Side-chain requirements of a minibinder directed at the CSK SH2 domain

The site on the SH2 domain of human tyrosine-protein kinase CSK posed a problem of mixed chemistry. Loops rich in aspartate and glutamate lay alongside nonpolar side chains and a region of arginines and hydroxyl groups. A binder covering such a surface must compensate for the water it displaces from groups of both charges. All structures and binding outcomes described here were computed, not measured.

Target sequence: WFHGKITREQAERLLYPPETGLFLVRESTNYPGDYTLCVSCDGKVEHYRIMYHASKLSIDEEVYFENLMQLVEHYTSDADGLCTRLIKPK

Starting sequence of the 68-residue minibinder: SDEALIAYYGRNDGAFRRIVRGVAKFSPLLAREVARRYVTDPGFREMMLVEQEPIDAAKRARLAARRD

Computed backbone of the complex, before any changes:
Amino acid sequence: WFHGKITREQAERLLYPPETGLFLVRESTNYPGDYTLCVSCDGKVEHYRIMYHASKLSIDEEVYFENLMQLVEHYTSDADGLCTRLIKPK
Amino acid sequence: SDEALIAYYGRNDGAFRRIVRGVAKFSPLLAREVARRYVTDPGFREMMLVEQEPIDAAKRARLAARRD
């Protein structure tokens, strides 16, 4: 599910055809050093910034993760503010 | 037992985890009591779910407003 440095538009093409909970992670183009969690919901792709700060990752600045695998595991178990749970990696 | 129920809800109920996490920020002792009542008292559980819904909705809106 990690696609490295791809554009927002490339991520949206990879998440086609739309399936709720289909997701990938890319490197952020707008915030170098950060990541973006891309999730398909209701025929649209949502792009959530994964902030990297002090060796921790966070989307909501409330729950922090050591790595992307732990982040994905959390949001697979609970949407916790995302549009849907993560269901299927691309 | 209460402990077994708490462990079960902690593994299987996202709303339970969010509620307890929110209370624990203010009082870890209160969070333990809330956890116990949540798993043993359906009326209390329903009340906590009702109170949690606007918090969850506000978080969804806040994260949706962020762009990348």

In the starting model, binder helix 2 presented Arg17, Arg18, Arg21 and Lys25 to the target, and helix 4 presented Lys59, Arg60, Arg62, Leu63 and Arg66. The binder's terminal Asp68 reached target Arg8 and Arg26. Each mutant was compared with the parent sequence, meaning the best design at that point.

Introducing Arg18His and Arg60Gln was predicted to lower binding sharply. In the parent sequence, Arg18 on helix 2 formed a salt bridge with target Asp78 and lay against Asp80, while binder Arg60 on helix 4 rested on target Gly81. The mutant could not be placed reliably on the target. Loss of positive charge near an acidic loop was a plausible cause, although the two mutations were not separated. Neither was kept.

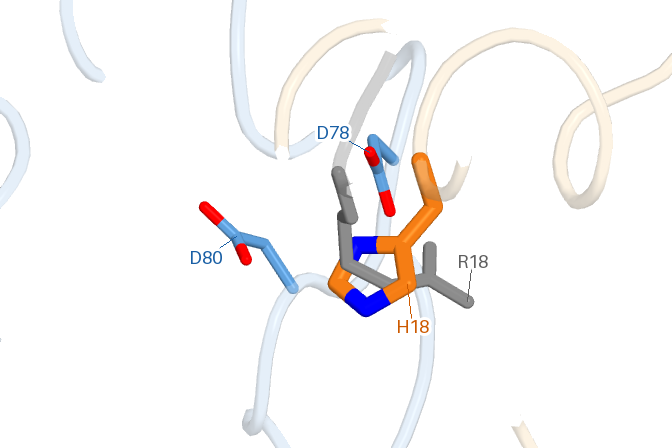
Arg18His beside target Asp78 and Asp80, with the old side chain in gray, the new one in orange and target residues in blue. Dashes in these pictures mark polar contacts in a single prediction; the text follows the consensus of the predictions, so the two can differ.

Asp68Ile, at the binder's C-terminus, had a neutral influence on predicted binding. Isoleucine gave up hydrogen bonds to target Arg26, Ser28 and Thr36 and contact with Tyr31. It retained the backbone hydrogen bond to target Arg8 and contact with Arg49, and added packing and a backbone hydrogen bond with His47. The new contacts may have offset the lost polar network. The parent sequence was retained.

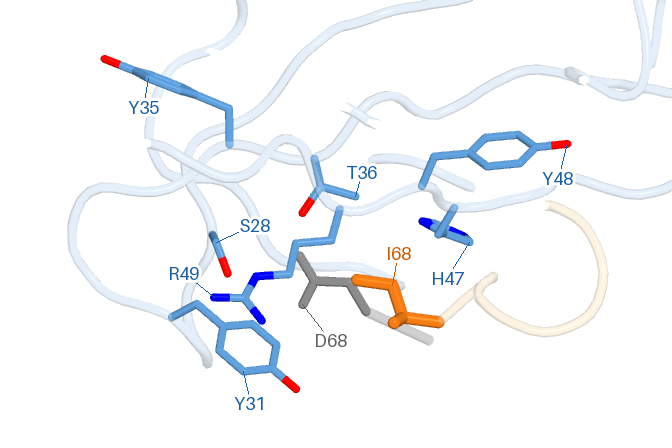
Asp68Ile with target residues including Ser28, Tyr31, Thr36, His47 and Arg49.

For this binder, Lys25Asn was binding-neutral in the prediction. The shorter, uncharged side chain on helix 2 lost the salt bridge to target Glu62 and only grazed that residue. Binder Arg21 settled against Glu62, and binder Arg66 gained a salt bridge with target Glu46, which may have compensated. The mutation was not adopted.

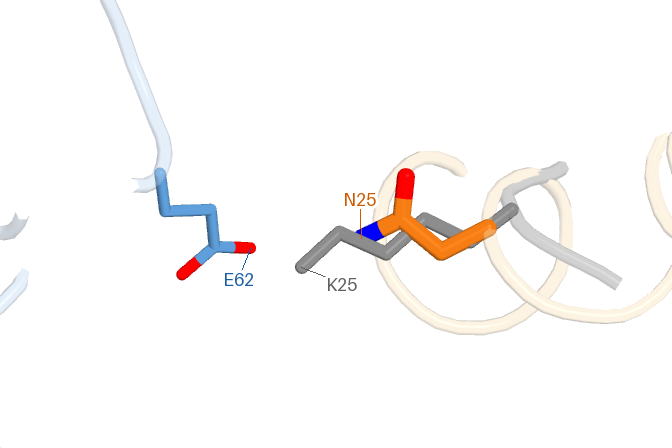
Lys25Asn beside target Glu62.

The Lys59Arg mutant showed a large loss of predicted affinity. From helix 4, the lysine had formed salt bridges with target Asp60, Glu62 and Asp80 and lain against Gly81, linking two acidic loops. With arginine, no dependable binding arrangement emerged. Because the charge was conserved, the result suggested that this cluster accommodated a compact ammonium group better than a longer side chain ending in a broad guanidinium. Lysine was retained.

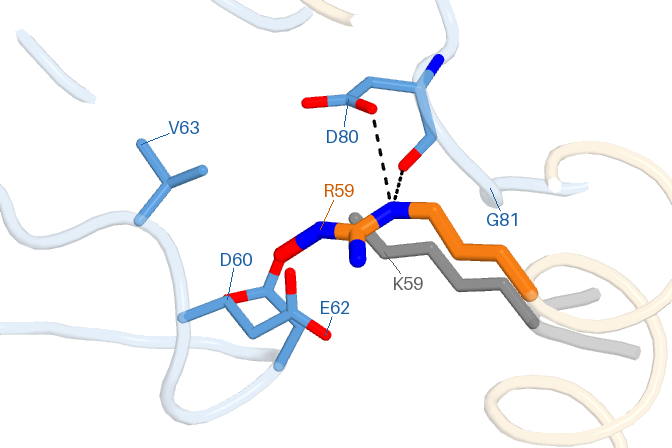
Lys59Arg among target Asp60, Glu62, Val63, Asp80 and Gly81.

Introducing Arg66Lys was predicted to leave binding intact. At the end of helix 4, lysine preserved the salt bridge to target Glu61, so either cation appeared adequate there. Target Glu62 meanwhile exchanged its salt bridges with binder Arg21 and Lys25 for pairing with binder Arg62. The parent sequence stayed the same.

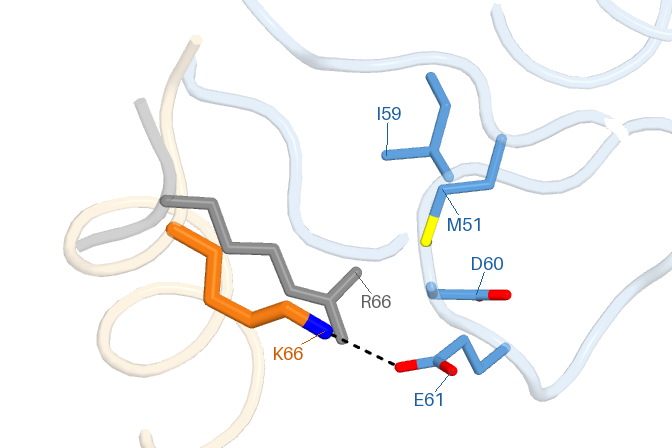
Arg66Lys with target Met51, Ile59, Asp60 and Glu61.

Arg21Asp and Arg62Asn, both within the binding region, together strongly disfavored binding in the model. Binder Arg21 had paired with target Glu62 and Asp80 and touched Val63, while binder Arg62 had donated a hydrogen bond to the backbone of target Asp60. The mutant's position on the target was uncertain. An aspartate facing these carboxylates would probably be repelled, but the share of each mutation was unresolved. Both were discarded.

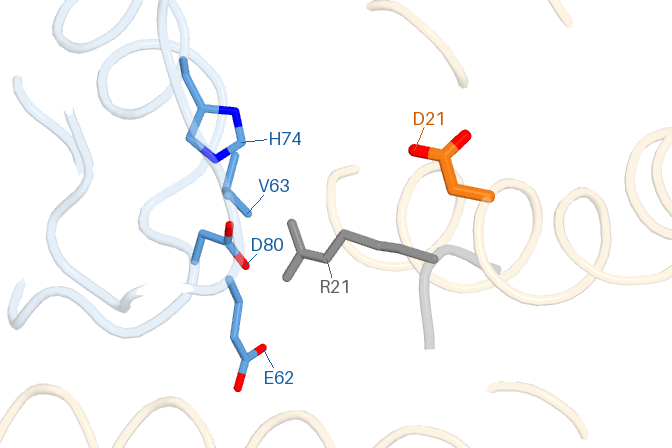
Arg21Asp with target Glu62, Val63, His74 and Asp80.

For this binder, Phe26Ile with Ala57Val slightly helped predicted binding. Neither position, on helices 2 and 4 respectively, made persistent contact with the target before or after mutation. Binder Arg60 gained packing against target Cys83, possibly through a small adjustment of the helices, but no direct contact explained the result. Both mutations entered the parent sequence.

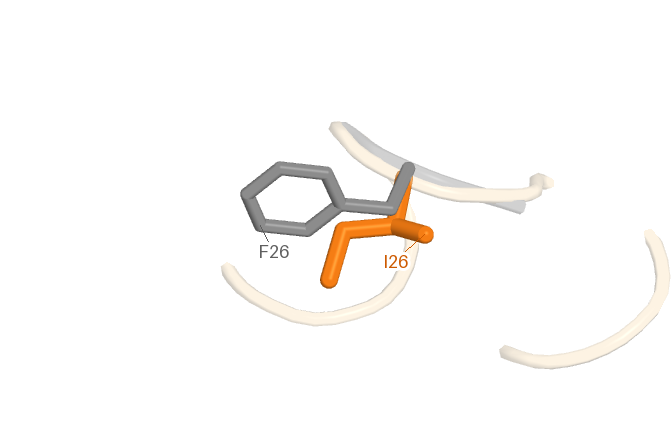
Phe26Ile, with no target residue near enough to be drawn.

The Gly14Pro mutant showed a slight gain in predicted affinity. Glycine on helix 2 had only brushed target Asp78, whereas the proline ring packed against it. The added surface may have helped, as may proline's restriction of backbone motion early in a helix. Elsewhere, binder Arg67 lost its salt bridge with target Glu46 and contact with His47, and came close to the like charge of target Arg8. Pro14 was carried forward.

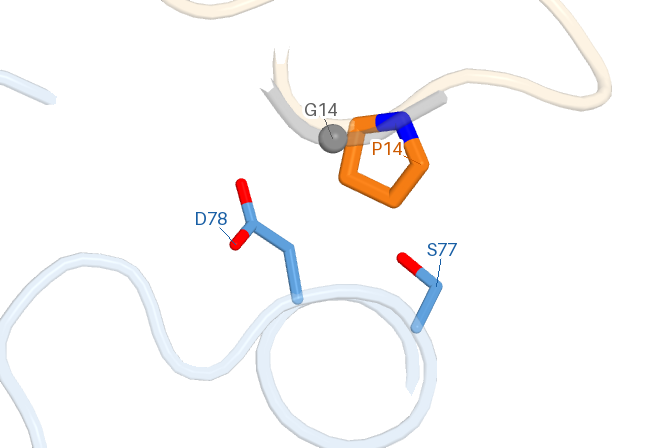
Gly14Pro beside target Ser77 and Asp78.

Introducing Arg60Glu was predicted to lower binding greatly. The arginine on helix 4 had rested against target Gly81 and Cys83, and the mutant yielded no trustworthy model of the complex. Although Arg60 had formed no salt bridge, reversing its charge next to binder Lys59 probably weakened attraction to the acidic loops. This was consistent with the earlier loss in the mutant containing Arg60Gln. Arginine was kept.

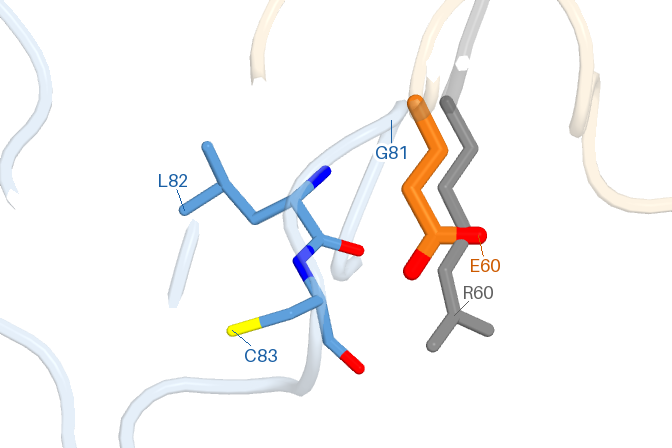
Arg60Glu with target Gly81, Leu82 and Cys83.

Phe44Tyr and Glu51Ile, on helix 4, together had a neutral influence on computed binding. Neither the old nor the new residues engaged the target consistently. Binder Arg60 gained a hydrogen bond to the backbone of target Cys83, and binder Arg67 moved from target Arg8 toward Glu46 and Lys44, trading one positive neighbor for another. The pair was not adopted.

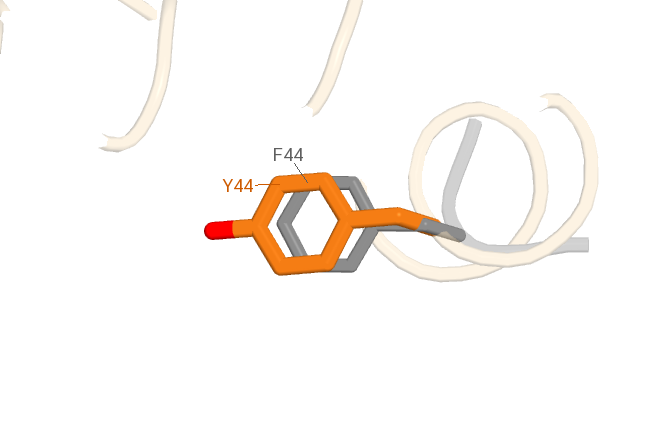
Phe44Tyr, with no target residue close enough to appear.

For this binder, Val57Ala with Ala61Glu was predicted to be binding-neutral. Both helix 4 positions lacked lasting target contacts. Binder Arg60 lost its packing on target Cys83, while binder Arg62 gained a hydrogen bond to the backbone of target Asp60. Tolerance of glutamate at position 61 suggested that the penalty at position 60 depended on location more than on net charge. The parent sequence was unchanged.

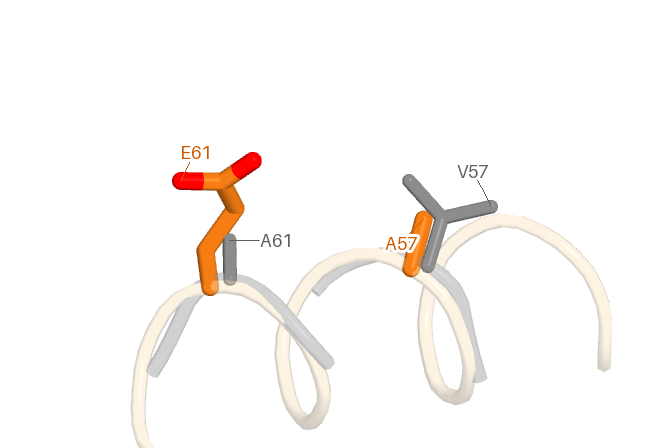
Val57Ala and Ala61Glu, with no target residue within drawing range.

The mutant carrying Leu63Tyr and Arg67Ala showed a loss of predicted affinity. Leucine on helix 4 had nestled against target Tyr48, Ile59, Asp60 and Gly81. Tyrosine kept these contacts, reached target Tyr75 and Leu82, and formed hydrogen bonds with Asp60, Tyr75 and the Asp80 backbone. In the binder's tail, Ala67 removed the like charge near target Arg8 and scarcely met His47.

The richer contacts did not explain the loss. The bulkier ring may have displaced its neighbors, since binder Arg66 lost its salt bridge with target Glu61 and binder Arg60 shifted from target Gly81 toward Glu46 and Leu82. Neither mutation was tested alone, and both were dropped.

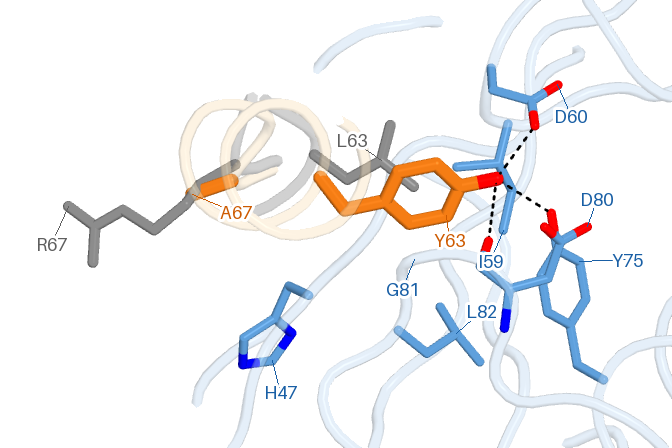
Leu63Tyr and Arg67Ala with target residues including His47, Ile59, Asp60, Tyr75 and Leu82.

Introducing Arg67Ser was predicted to raise binding. The arginine in the binder's terminal loop had held a positive charge close to target Arg8, whereas serine formed a hydrogen bond with that residue. The gain probably came from replacing a repulsive neighbor with a small, neutral hydrogen-bond acceptor. Ser67 joined the parent sequence.

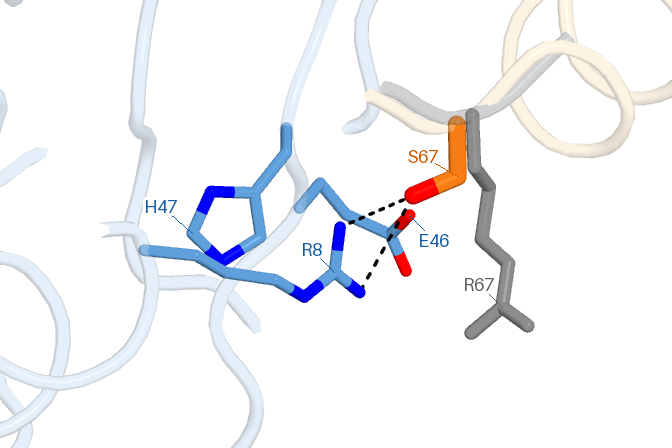
Arg67Ser with target Arg8, Glu46 and His47.

Arg21Asn, on the binding face of helix 2, strongly disfavored predicted binding. The arginine had formed salt bridges with target Glu62 and Asp80 and packed against Glu62 and Val63, and without it no well-defined complex was obtained. Since even a neutral replacement was costly, loss of the long cationic side chain could also have accounted for the earlier result with aspartate, without any repulsion. Arg21 was retained.

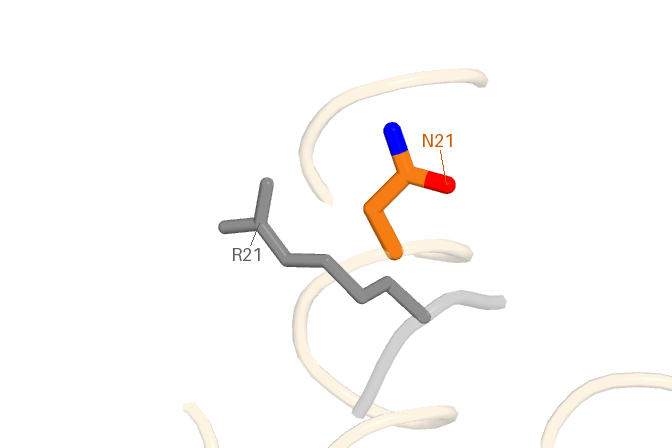
Arg21Asn, with the old binder superimposed on the new pose and no target residue near enough to be drawn.

For this binder, Val57Ala alone was binding-neutral in the model. Neither residue on helix 4 held a target contact, although binder Arg60 again lost its packing on target Cys83. Valine and that packing therefore seemed dispensable. This hinted that Ile26 lay behind the earlier slight gain, but the margin was small and the background had since changed. Val57 remained in the parent sequence.

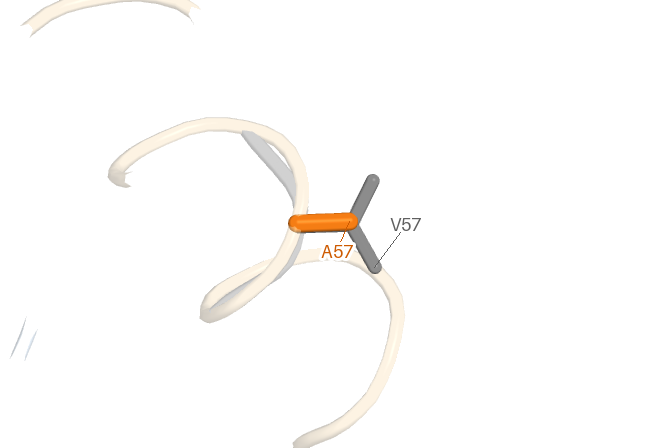
Val57Ala, with no target residue close enough to be shown.

The Arg11Lys mutant matched the parent sequence in predicted affinity. The exchange conserved charge at a helix 1 position with no regular partner on the target. Binder Arg18 lost its packing against target Asp78 at no evident cost. The mutation was not kept.

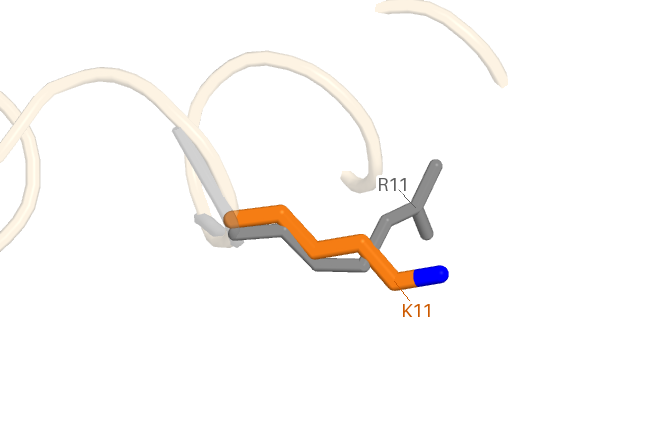
Arg11Lys, with no target residue within drawing range.

Introducing Val50Arg was predicted to leave binding intact. Neither side chain made sustained contact from this part of helix 4, and binder Arg18 again ceased to pack on target Asp78. Extra positive charge apparently offered little without a carboxylate to pair with. Valine was retained.

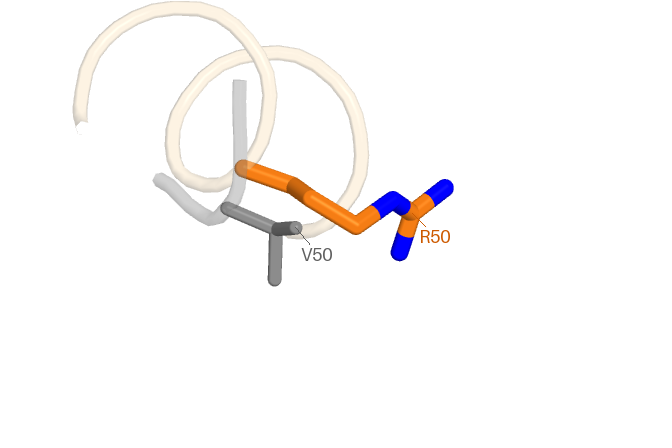
Val50Arg, with no target residue near enough to appear.

Ser1Gly at the N-terminus, combined with Val57Ala on helix 4, had a neutral influence on modelled binding. Neither position was a stable part of the interface. Packing was lost between binder Arg18 and target Asp78 and between binder Arg60 and target Cys83, which suggested that these contacts were minor even together. Neither mutation was adopted.

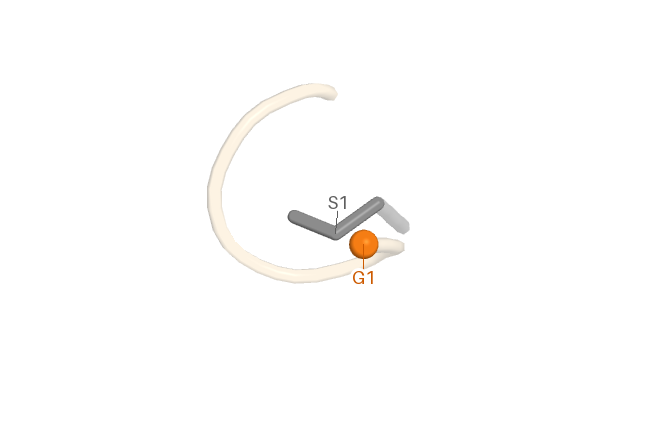
Ser1Gly, with no target residue close enough to be drawn.

For this binder, Leu29Glu with Met47Glu was predicted to be binding-neutral. These positions, on helices 3 and 4, had no persistent target partners in either form, and the interface contacts were unchanged. The new carboxylates presumably lay too far from the acidic loops to be repelled. The parent sequence was retained.

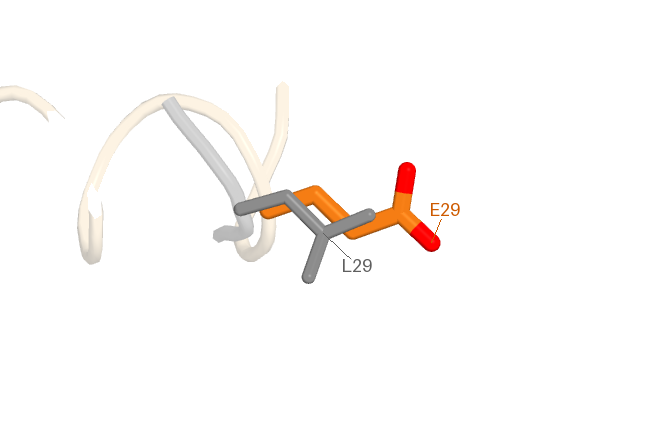
Leu29Glu, with no target residue near enough to be shown.

The best design overall carried Gly14Pro, Phe26Ile, Ala57Val and Arg67Ser. It was predicted to bind far better than the starting design, and its interface was modelled with confidence.

Final sequence: SDEALIAYYGRNDPAFRRIVRGVAKISPLLAREVARRYVTDPGFREMMLVEQEPIDVAKRARLAARSD

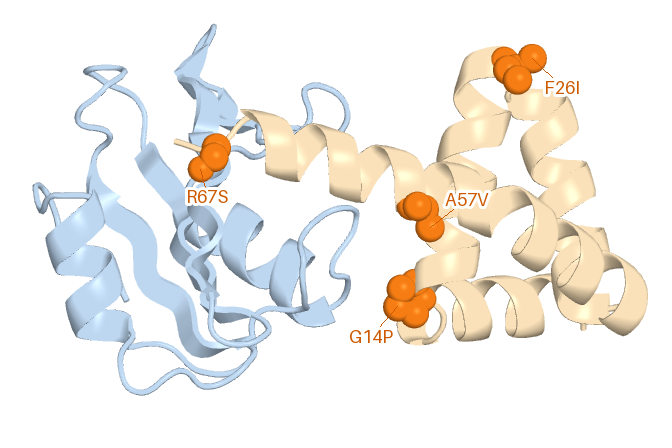
The final complex, with the target in pale blue, the binder in pale orange and side chains that differ from the start as orange spheres.

Taken together, the predictions favored precisely placed cations facing the target's acidic loops. The clearest preferences were for binder Arg21 between target Glu62 and Asp80, binder Lys59 among target Asp60, Glu62 and Asp80, and binder Arg60 beside target Gly81. Keeping binder Arg18 at target Asp78, and binder Leu63 against target Tyr48 and Ile59, was supported only by double mutants. At the margins, the models favored proline at binder position 14 and a small, neutral hydrogen-bonding residue at position 67, facing target Arg8.

The predictions tolerated Asn25, Lys66 and Ile68 in the binder, along with varied changes outside the interface. They argued against removing the charge at position 21, reversing it at 60, exchanging lysine for arginine at 59, or leaving a cation beside target Arg8, and more tentatively against a bulky aromatic residue at binder position 63.